Client: The target is the Activator of Hsp90 ATPase homologue 1/2-like C-terminal domain-containing protein from Bacillaceae.

Target sequence: MMEKQGSLPEIRKTIIVDAPIEKVWEAVSTSDGIAGWWMPSTFEPILGKEFILHAGPYGDSPCKVTELIPYDRVGFDWGKDWHMSFELQQLAGDRTEFALVIPAGIMRE

Starting nanobody, numbered sequentially: QVQLQESGGGLVQAGGSLRLSCAVSGIIFGFAFMYWYRQAPGKQRELVAIIAPGGLTGYADSAKGRFTISRDNTKNTVYLQMDNLKPEDTAVYYCNALAGFRDYWGQGTQVTVSS

Co-folded model of the target and the binder:
Amino acid sequence: MMEKQGSLPEIRKTIIVDAPIEKVWEAVSTSDGIAGWWMPSTFEPILGKEFILHAGPYGDSPCKVTELIPYDRVGFDWGKDWHMSFELQQLAGDRTEFALVIPAGIMRE
Amino acid sequence: QVQLQESGGGLVQAGGSLRLSCAVSGIIFGFAFMYWYRQAPGKQRELVAIIAPGGLTGYADSAKGRFTISRDNTKNTVYLQMDNLKPEDTAVYYCNALAGFRDYWGQGTQVTVSS
């Protein structure tokens, strides 16, 4: 568009998972699921719920669920300035597209 | 400062094997998602493999069954074992880390597979 100076670009990391969307959704929307591939947390799949992400040597990070659309996406604020979401897309067969997304311009203010 | 340093590339005959390494400093390695990407001349950079902080792995279809990603959190190093190499695997291979909401890239290591 007209102005891009000083903004951070979107970070989007996409993979195709050989599992049905229901299984991938469980992995990204429950505390046990997230702990299995990422890190331990007190995550609960409740819009607006505050939770703690146990980030190891960085200590505990306060988070808040800000997006929750079953089988589509879950997103959260991480601390004051950061946001992350997990986006899912059903593919043919028993496959799911998974994207980890950090939106563009997260540090504009 | 964050550094990602790839090594292990080179020239190999088709059917051969290589093991790439990426040594990482300046981030808390156990917190990072680690990736291998590759880029052949005139082509877009493509994902080859991912290993999550907890150790779960994923592969592009072109790599499945031939490549293995692994990590050693005591050495802050990620590896790509490449077996049964084909000329189509010729590319610059890049180590990539996602940590602290920042995307970090190495300089790349050339892999050339001759027939």
């Amino acid at each position: 568009m007209m102005e891009k100076q000083g903004s951070l670009p979107e970070i989007r990391k996409t993979i195709i998972v050989d599992a049905p969307i229901e299984k991938v959704w469980e992995a990204v929307s429950t505390s046990d699921g997230i702990a299995g591939w990422w890190m331990p947390s007190t995550f609960e799949p409740i819009l607006g719920k505050e939770f703690i992400l146990h980030a190891g040597p960085y200590g505990d990070s306060p988070c808040k669920v800000t997006e929750l659309i079953p089988y589509d996406r879950v997103g959260f604020d991480w601390g004051k300035d950061w946001h992350m979401s997990f986006e899912l897309q059903q593919l043919a067969g028993d496959r799911t597209e998974f994207a980890l997304v950090i939106p563009a311009g997260i540090m504009r203010e | 400062q964050v550094q990602l340093q790839e090594s292990g590339g080179g020239l190999v005959q088709a059917g051969g094997s290589l093991r790439l390494s990426c040594a990482v400093s300046g981030i808390i390695f156990g917190f990072a998602f680690m990736y291998w990407y590759r880029q052949a001349p005139g082509k877009q950079r493509e994902l080859v493999a991912i290993i999550a902080p907890g150790g779960l792995t994923g592969y592009a279809d072109s790599a499945k069954g031939r490549f293995t990603i692994s990590r050693d959190n005591t050495k802050n190093t990620v590896y790509l074992q490449m077996d049964n190499l084909k000329p189509e695997d010729t590319a610059v291979y890049y180590c990539n880390a996602l940590a602290g909401f920042r995307d970090y890239w190495g300089q790349g290591t050339q892999v050339t597979v001759s027939s």

Consultant: All structures and binding effects here are computed predictions, not measurements.

Client: The binder's Gly54, in CDR2, shares a backbone hydrogen bond with target Trp37. Does G54K gain or lose affinity?

Consultant: Neither; predicted affinity is about unchanged. The lysine rests against target Trp37 without that bond, perhaps an even trade. The starting design remains the parent.

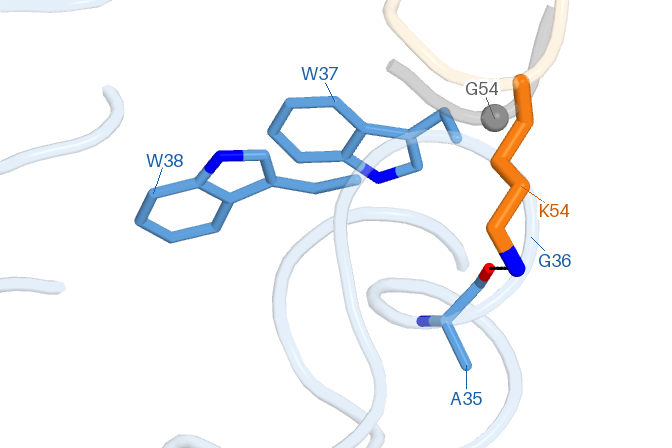
G54K beside target Ala35 to Trp38, with the old side chain gray, the new one orange and target residues blue. Dashes in these pictures mark polar contacts in a single prediction; the text follows the consensus of the predictions, so the two can differ.

Client: Binder Gly58, also in CDR2, makes no stable contact. Is G58I positive, negative or null for affinity?

Consultant: Positive, by prediction. Isoleucine reaches target Ile15, probably burying an exposed hydrophobic patch on that strand. This design becomes the parent.

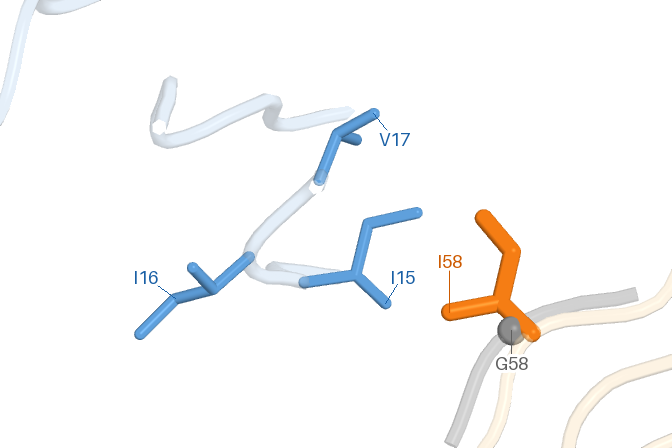
G58I beside target Ile15, Ile16 and Val17.

Client: Would G30S with L98F loosen the grip? Binder Gly30 has no lasting contact, while Leu98 in CDR3 touches target Ile11 and Leu100.

Consultant: Yes, the predicted grip loosens greatly, and no reliable binding pose emerges. Phenylalanine may crowd the site, or CDR1 may need glycine's flexibility.

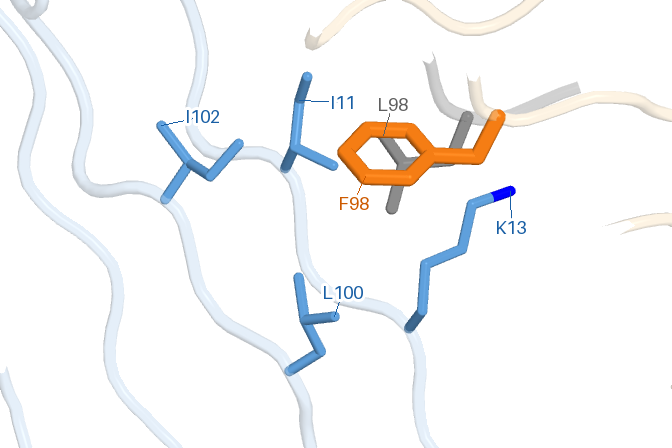
L98F among target Ile11, Lys13, Leu100 and Ile102.

Client: Predict how I50R affects complex formation. This CDR2 isoleucine lies against target Ile15.

Consultant: Complex formation is predicted to be strongly disfavoured, with no dependable pose. Arginine probably puts a charge where the target offers only hydrocarbon.

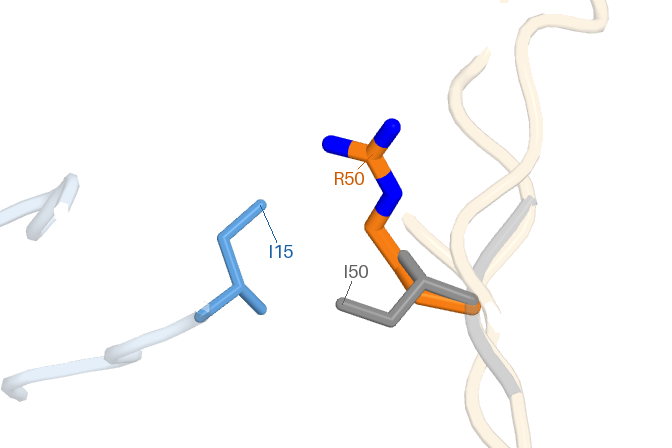
I50R, laid onto the parent's pose, beside target Ile15.

Client: Phe31 in CDR1 covers target Ala55, Gly56 and Pro57. Does F31Y gain or lose affinity?

Consultant: Neither, as modelled. Tyrosine also reaches target Tyr58, which gains a backbone hydrogen bond with binder Ile28. These additions bring no clear benefit, so the parent stays.

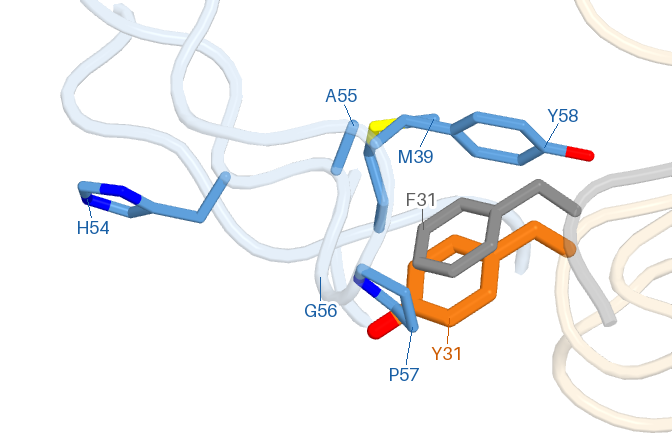
F31Y beside target Ala55, Gly56, Pro57 and Tyr58.

Client: Rate F33W with D103Y. Phe33 in CDR1 touches target Trp37, Trp38 and Leu100; Asp103 in CDR3 touches target Ile11 and forms a salt bridge with target Lys13.

Consultant: Strongly negative for predicted affinity, and the binder cannot be placed with confidence. Tyrosine cannot keep the salt bridge, and tryptophan may be too bulky; either could be responsible.

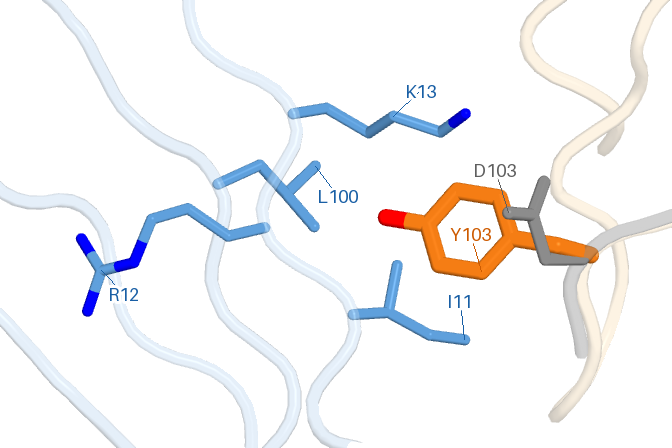
D103Y, laid onto the parent's pose, near target Ile11 and Lys13.

Client: Would Y35F with G54K loosen the grip? Tyr35 in CDR1 lies against target Lys13, and binder Gly54 has its backbone bond to target Trp37.

Consultant: No, the grip is predicted to tighten, and both substitutions join the parent. Phe35 keeps that contact, Lys54 spreads over target Gly36, Trp37 and Trp38, and binder Pro53 leaves the last of these. Since G54K alone was neutral earlier, shedding a possibly buried hydroxyl may be what helps, though the two could cooperate.

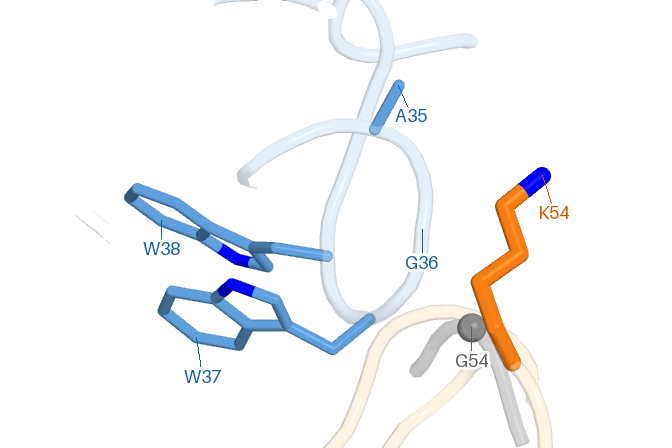
G54K beside target Ala35, Gly36, Trp37 and Trp38.

Client: Predict the outcome of L98F with G100N, both in CDR3. Leu98 meets target Ile11 and Leu100, while binder Gly100 has no regular partner.

Consultant: Complex formation is predicted to be disfavoured. Phenylalanine adds target Lys13, Met84 and Ile102, and asparagine meets target Tyr58. However, binder Phe31 loses that tyrosine, and binder Lys54 loses target Trp37 and Trp38. Extra bulk in CDR3 may lever the other loops away.

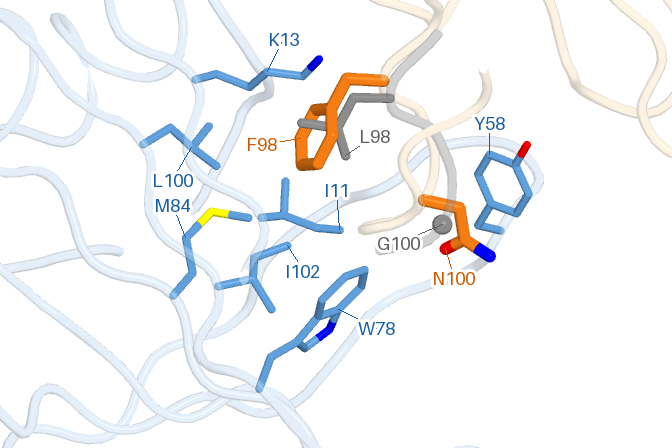
L98F and G100N with target Ile11, Lys13, Tyr58, Met84, Leu100 and Ile102.

Client: In CDR2, Lys54 spans target Gly36 to Trp38, and Leu56 leans on target Trp37. Does K54H with L56D gain or lose affinity?

Consultant: It is predicted to lose a great deal, leaving no trustworthy pose. Aspartate is probably a poor replacement for leucine against an aromatic ring, although histidine may contribute.

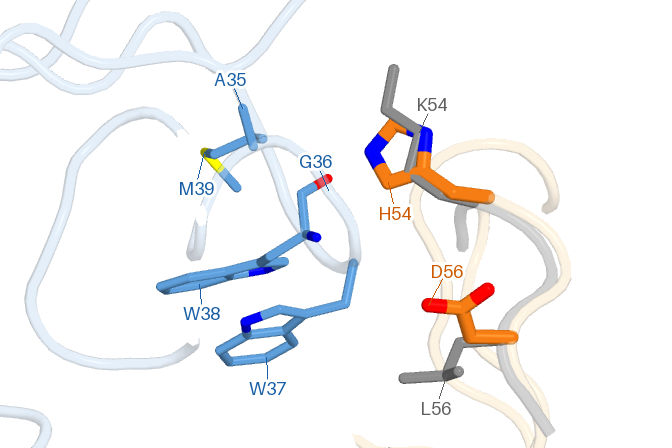
K54H and L56D, laid onto the parent's pose, near target Ala35 to Met39.

Client: Rate R102L with D103L. Binder Arg102 only grazes target Leu8 and Ile11, while binder Asp103 pairs with target Lys13.

Consultant: Strongly negative for expected affinity, with no convincing placement. Losing the salt bridge is a plausible cause, but CDR3 sheds both charges at once.

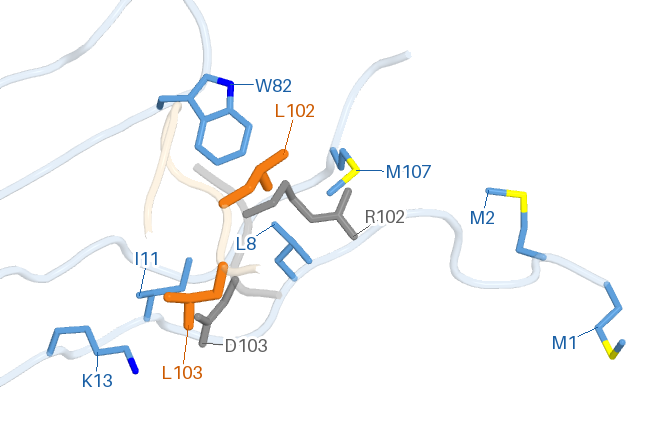
R102L and D103L near target Leu8, Ile11, Lys13 and Trp82.

Client: Would F31Y with I58G loosen the grip? Binder Phe31 now covers target Ala55 to Tyr58, and binder Ile58 touches target Ile15.

Consultant: Yes, the modelled grip loosens. Tyr31 keeps the same partners and binder Tyr37 gains a hydrogen bond to target Lys13, but glycine loses target Ile15. Undoing the helpful G58I is the likely cost.

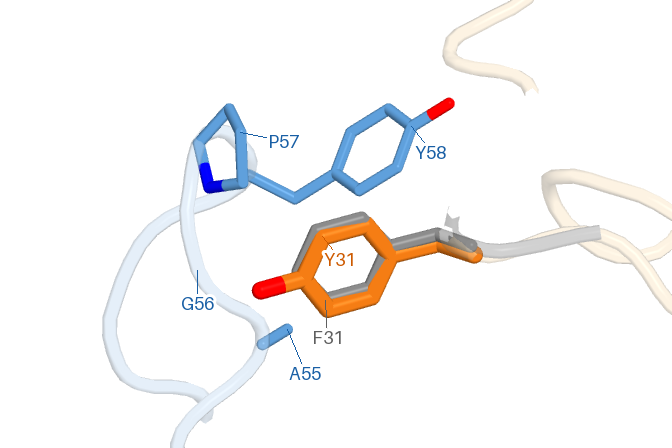
F31Y alongside target Ala55 to Tyr58.

Client: Predict the outcome of R102K with D103G. Again, the arginine brushes target Leu8 and Ile11, and the aspartate engages target Ile11 and Lys13.

Consultant: Complex formation is predicted to be heavily disfavoured, and the pose is uncertain. Lysine preserves the positive charge, so suspicion falls on the missing aspartate, or on glycine loosening the loop.

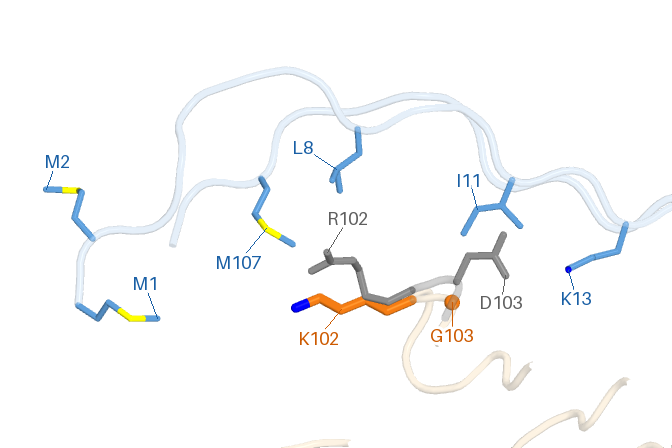
R102K and D103G near target Leu8, Ile11 and Lys13.

Client: Does F31Y with F101V gain or lose affinity? Binder Phe31 lies along target Ala55 to Tyr58; Phe101 in CDR3 sits among target Trp78, Trp82, Met84 and Ile102.

Consultant: It gains greatly in predicted affinity and becomes the parent. Val101 keeps those partners except Met84, and Tyr31 keeps all but Tyr58. Binder Ile28 and Tyr37 gain hydrogen bonds to target Tyr58 and Lys13 respectively, and binder Ala52 meets target Trp37. Meanwhile, binder Lys54 leaves target Trp38, and binder Leu98 leaves target Ile11. As F31Y alone was neutral on an earlier parent, valine is the likelier cause, perhaps letting the binder seat more comfortably.

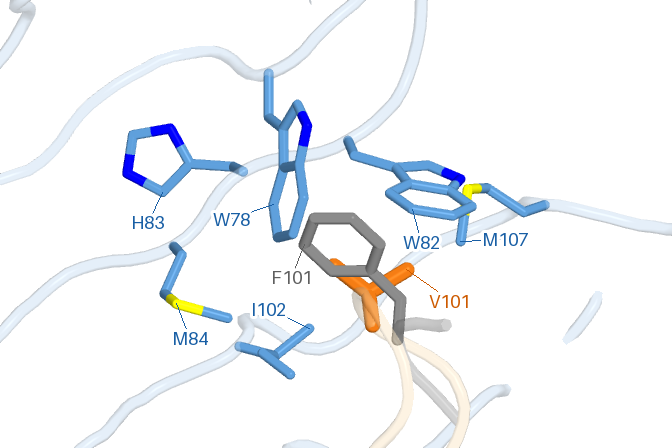
F101V among target Trp78, Trp82, Met84 and Ile102.

Client: Rate R102Y with D103S. Binder Arg102 now forms a salt bridge with target Glu109, and binder Asp103 retains its own with target Lys13.

Consultant: Negative, by prediction. Tyrosine finds target Trp82 and serine still touches target Ile11, but that packing apparently cannot repay the lost salt bridges.

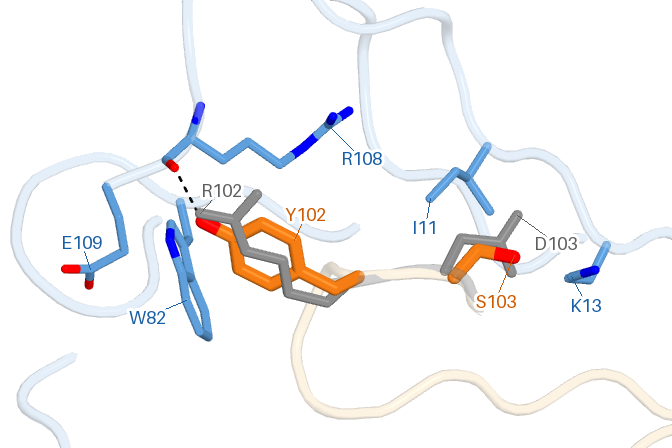
R102Y and D103S with target Ile11, Lys13, Trp82 and Glu109.

Client: Would A52G with L98G loosen the grip? Ala52 in CDR2 touches target Trp37, and binder Leu98 touches target Leu100 and Ile102.

Consultant: Yes, the computed grip loosens sharply, with no reliable pose. The glycines probably leave hydrophobic gaps and make both loops more mobile.

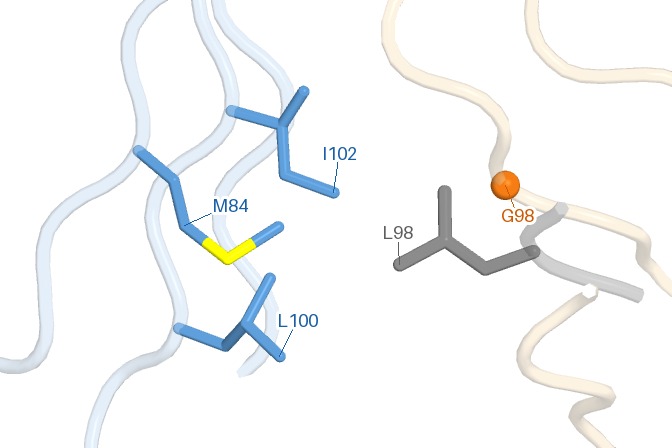
L98G beside target Met84, Leu100 and Ile102.

Client: Predict the outcome of K54W with N96W. Binder Lys54 lies over target Gly36 and Trp37, hydrogen bonding to the backbone of target Ala35 and Trp37. Asn96 in CDR3 hydrogen bonds to target Lys13.

Consultant: Complex formation is predicted to be strongly disfavoured. The binder adopts a different pose without those bonds, with Trp54 against target Trp37 and Trp38, and Trp96 against target Trp82. The original arrangement probably cannot accommodate both large rings.

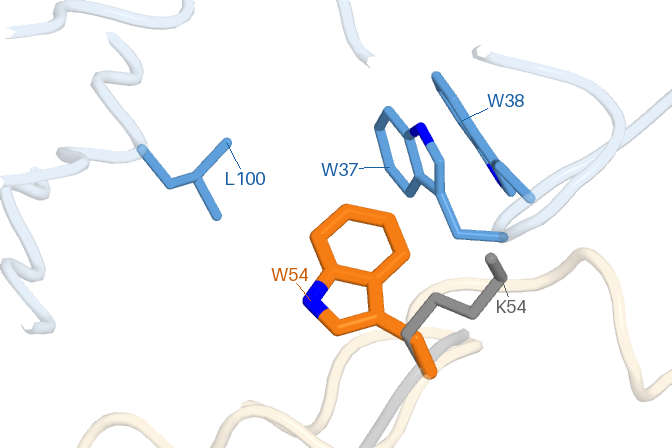
K54W near target Trp37, Trp38 and Leu100, with the parent laid onto the new pose.

Client: Does Y31E with N96Q gain or lose affinity? Binder Tyr31 covers target Ala55 to Pro57, and binder Asn96 bonds to target Lys13.

Consultant: It is predicted to lose heavily. Glutamine keeps the hydrogen bond, but glutamate touches only target Tyr58. Binder Lys54 trades its bond to target Ala35 for contact with target Trp38, and binder Ile58 loses a contact with target Val17. Removing the aromatic ring is a likely cause, though the longer glutamine could also shift the binder.

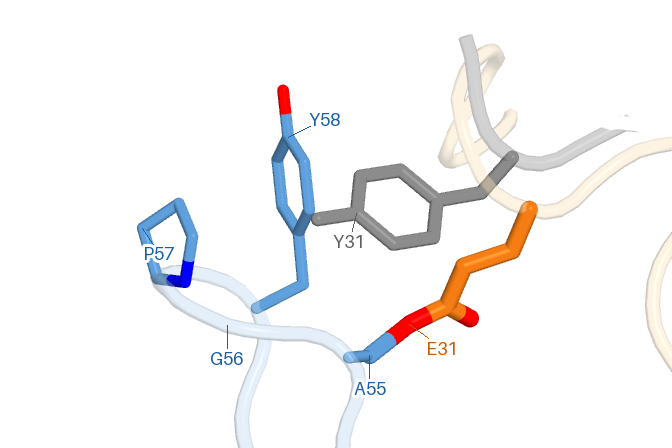
Y31E beside target Ala55, Gly56, Pro57 and Tyr58.

Client: Which design is best overall?

Consultant: The one carrying F31Y, Y35F, G54K, G58I and F101V. It is predicted to bind far better than the start, with a confidently modelled interface.

Its sequence: QVQLQESGGGLVQAGGSLRLSCAVSGIIFGYAFMFWYRQAPGKQRELVAIIAPKGLTIYADSAKGRFTISRDNTKNTVYLQMDNLKPEDTAVYYCNALAGVRDYWGQGTQVTVSS

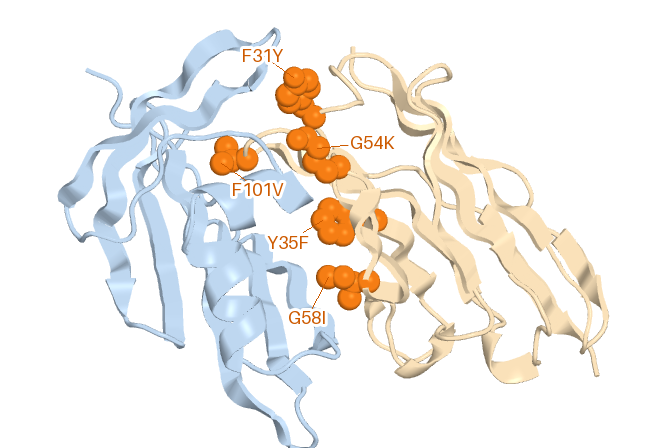
The final complex, with the target pale blue, the binder pale orange and the substituted side chains as orange spheres.

Client: What does this target want from a binder?

Consultant: The predictions favour hydrophobic side chains of well-matched size. Binder Leu47, Ile50 and Ile58 cover target Ile15, while binder Phe33, Ala52, Lys54 and Leu56 gather around target Trp37. Binder position 31 appears to suit an aromatic ring, and CDR3 does best with leucine at 98 and a compact valine at 101.

They also favour polar partners for target Lys13, namely binder Tyr37, Asn96 and Asp103, with Phe35 alongside. Binder Asp61, Lys64 and Arg102 pair with target Arg95, Asp18 and Glu109 respectively.

The predictions discourage charge at binder positions 31, 50 and 56, extra bulk at 33, 96 and 98, glycine at 58 or 98, and replacing Asp103. Most of those warnings rest on paired substitutions, so individual blame remains uncertain.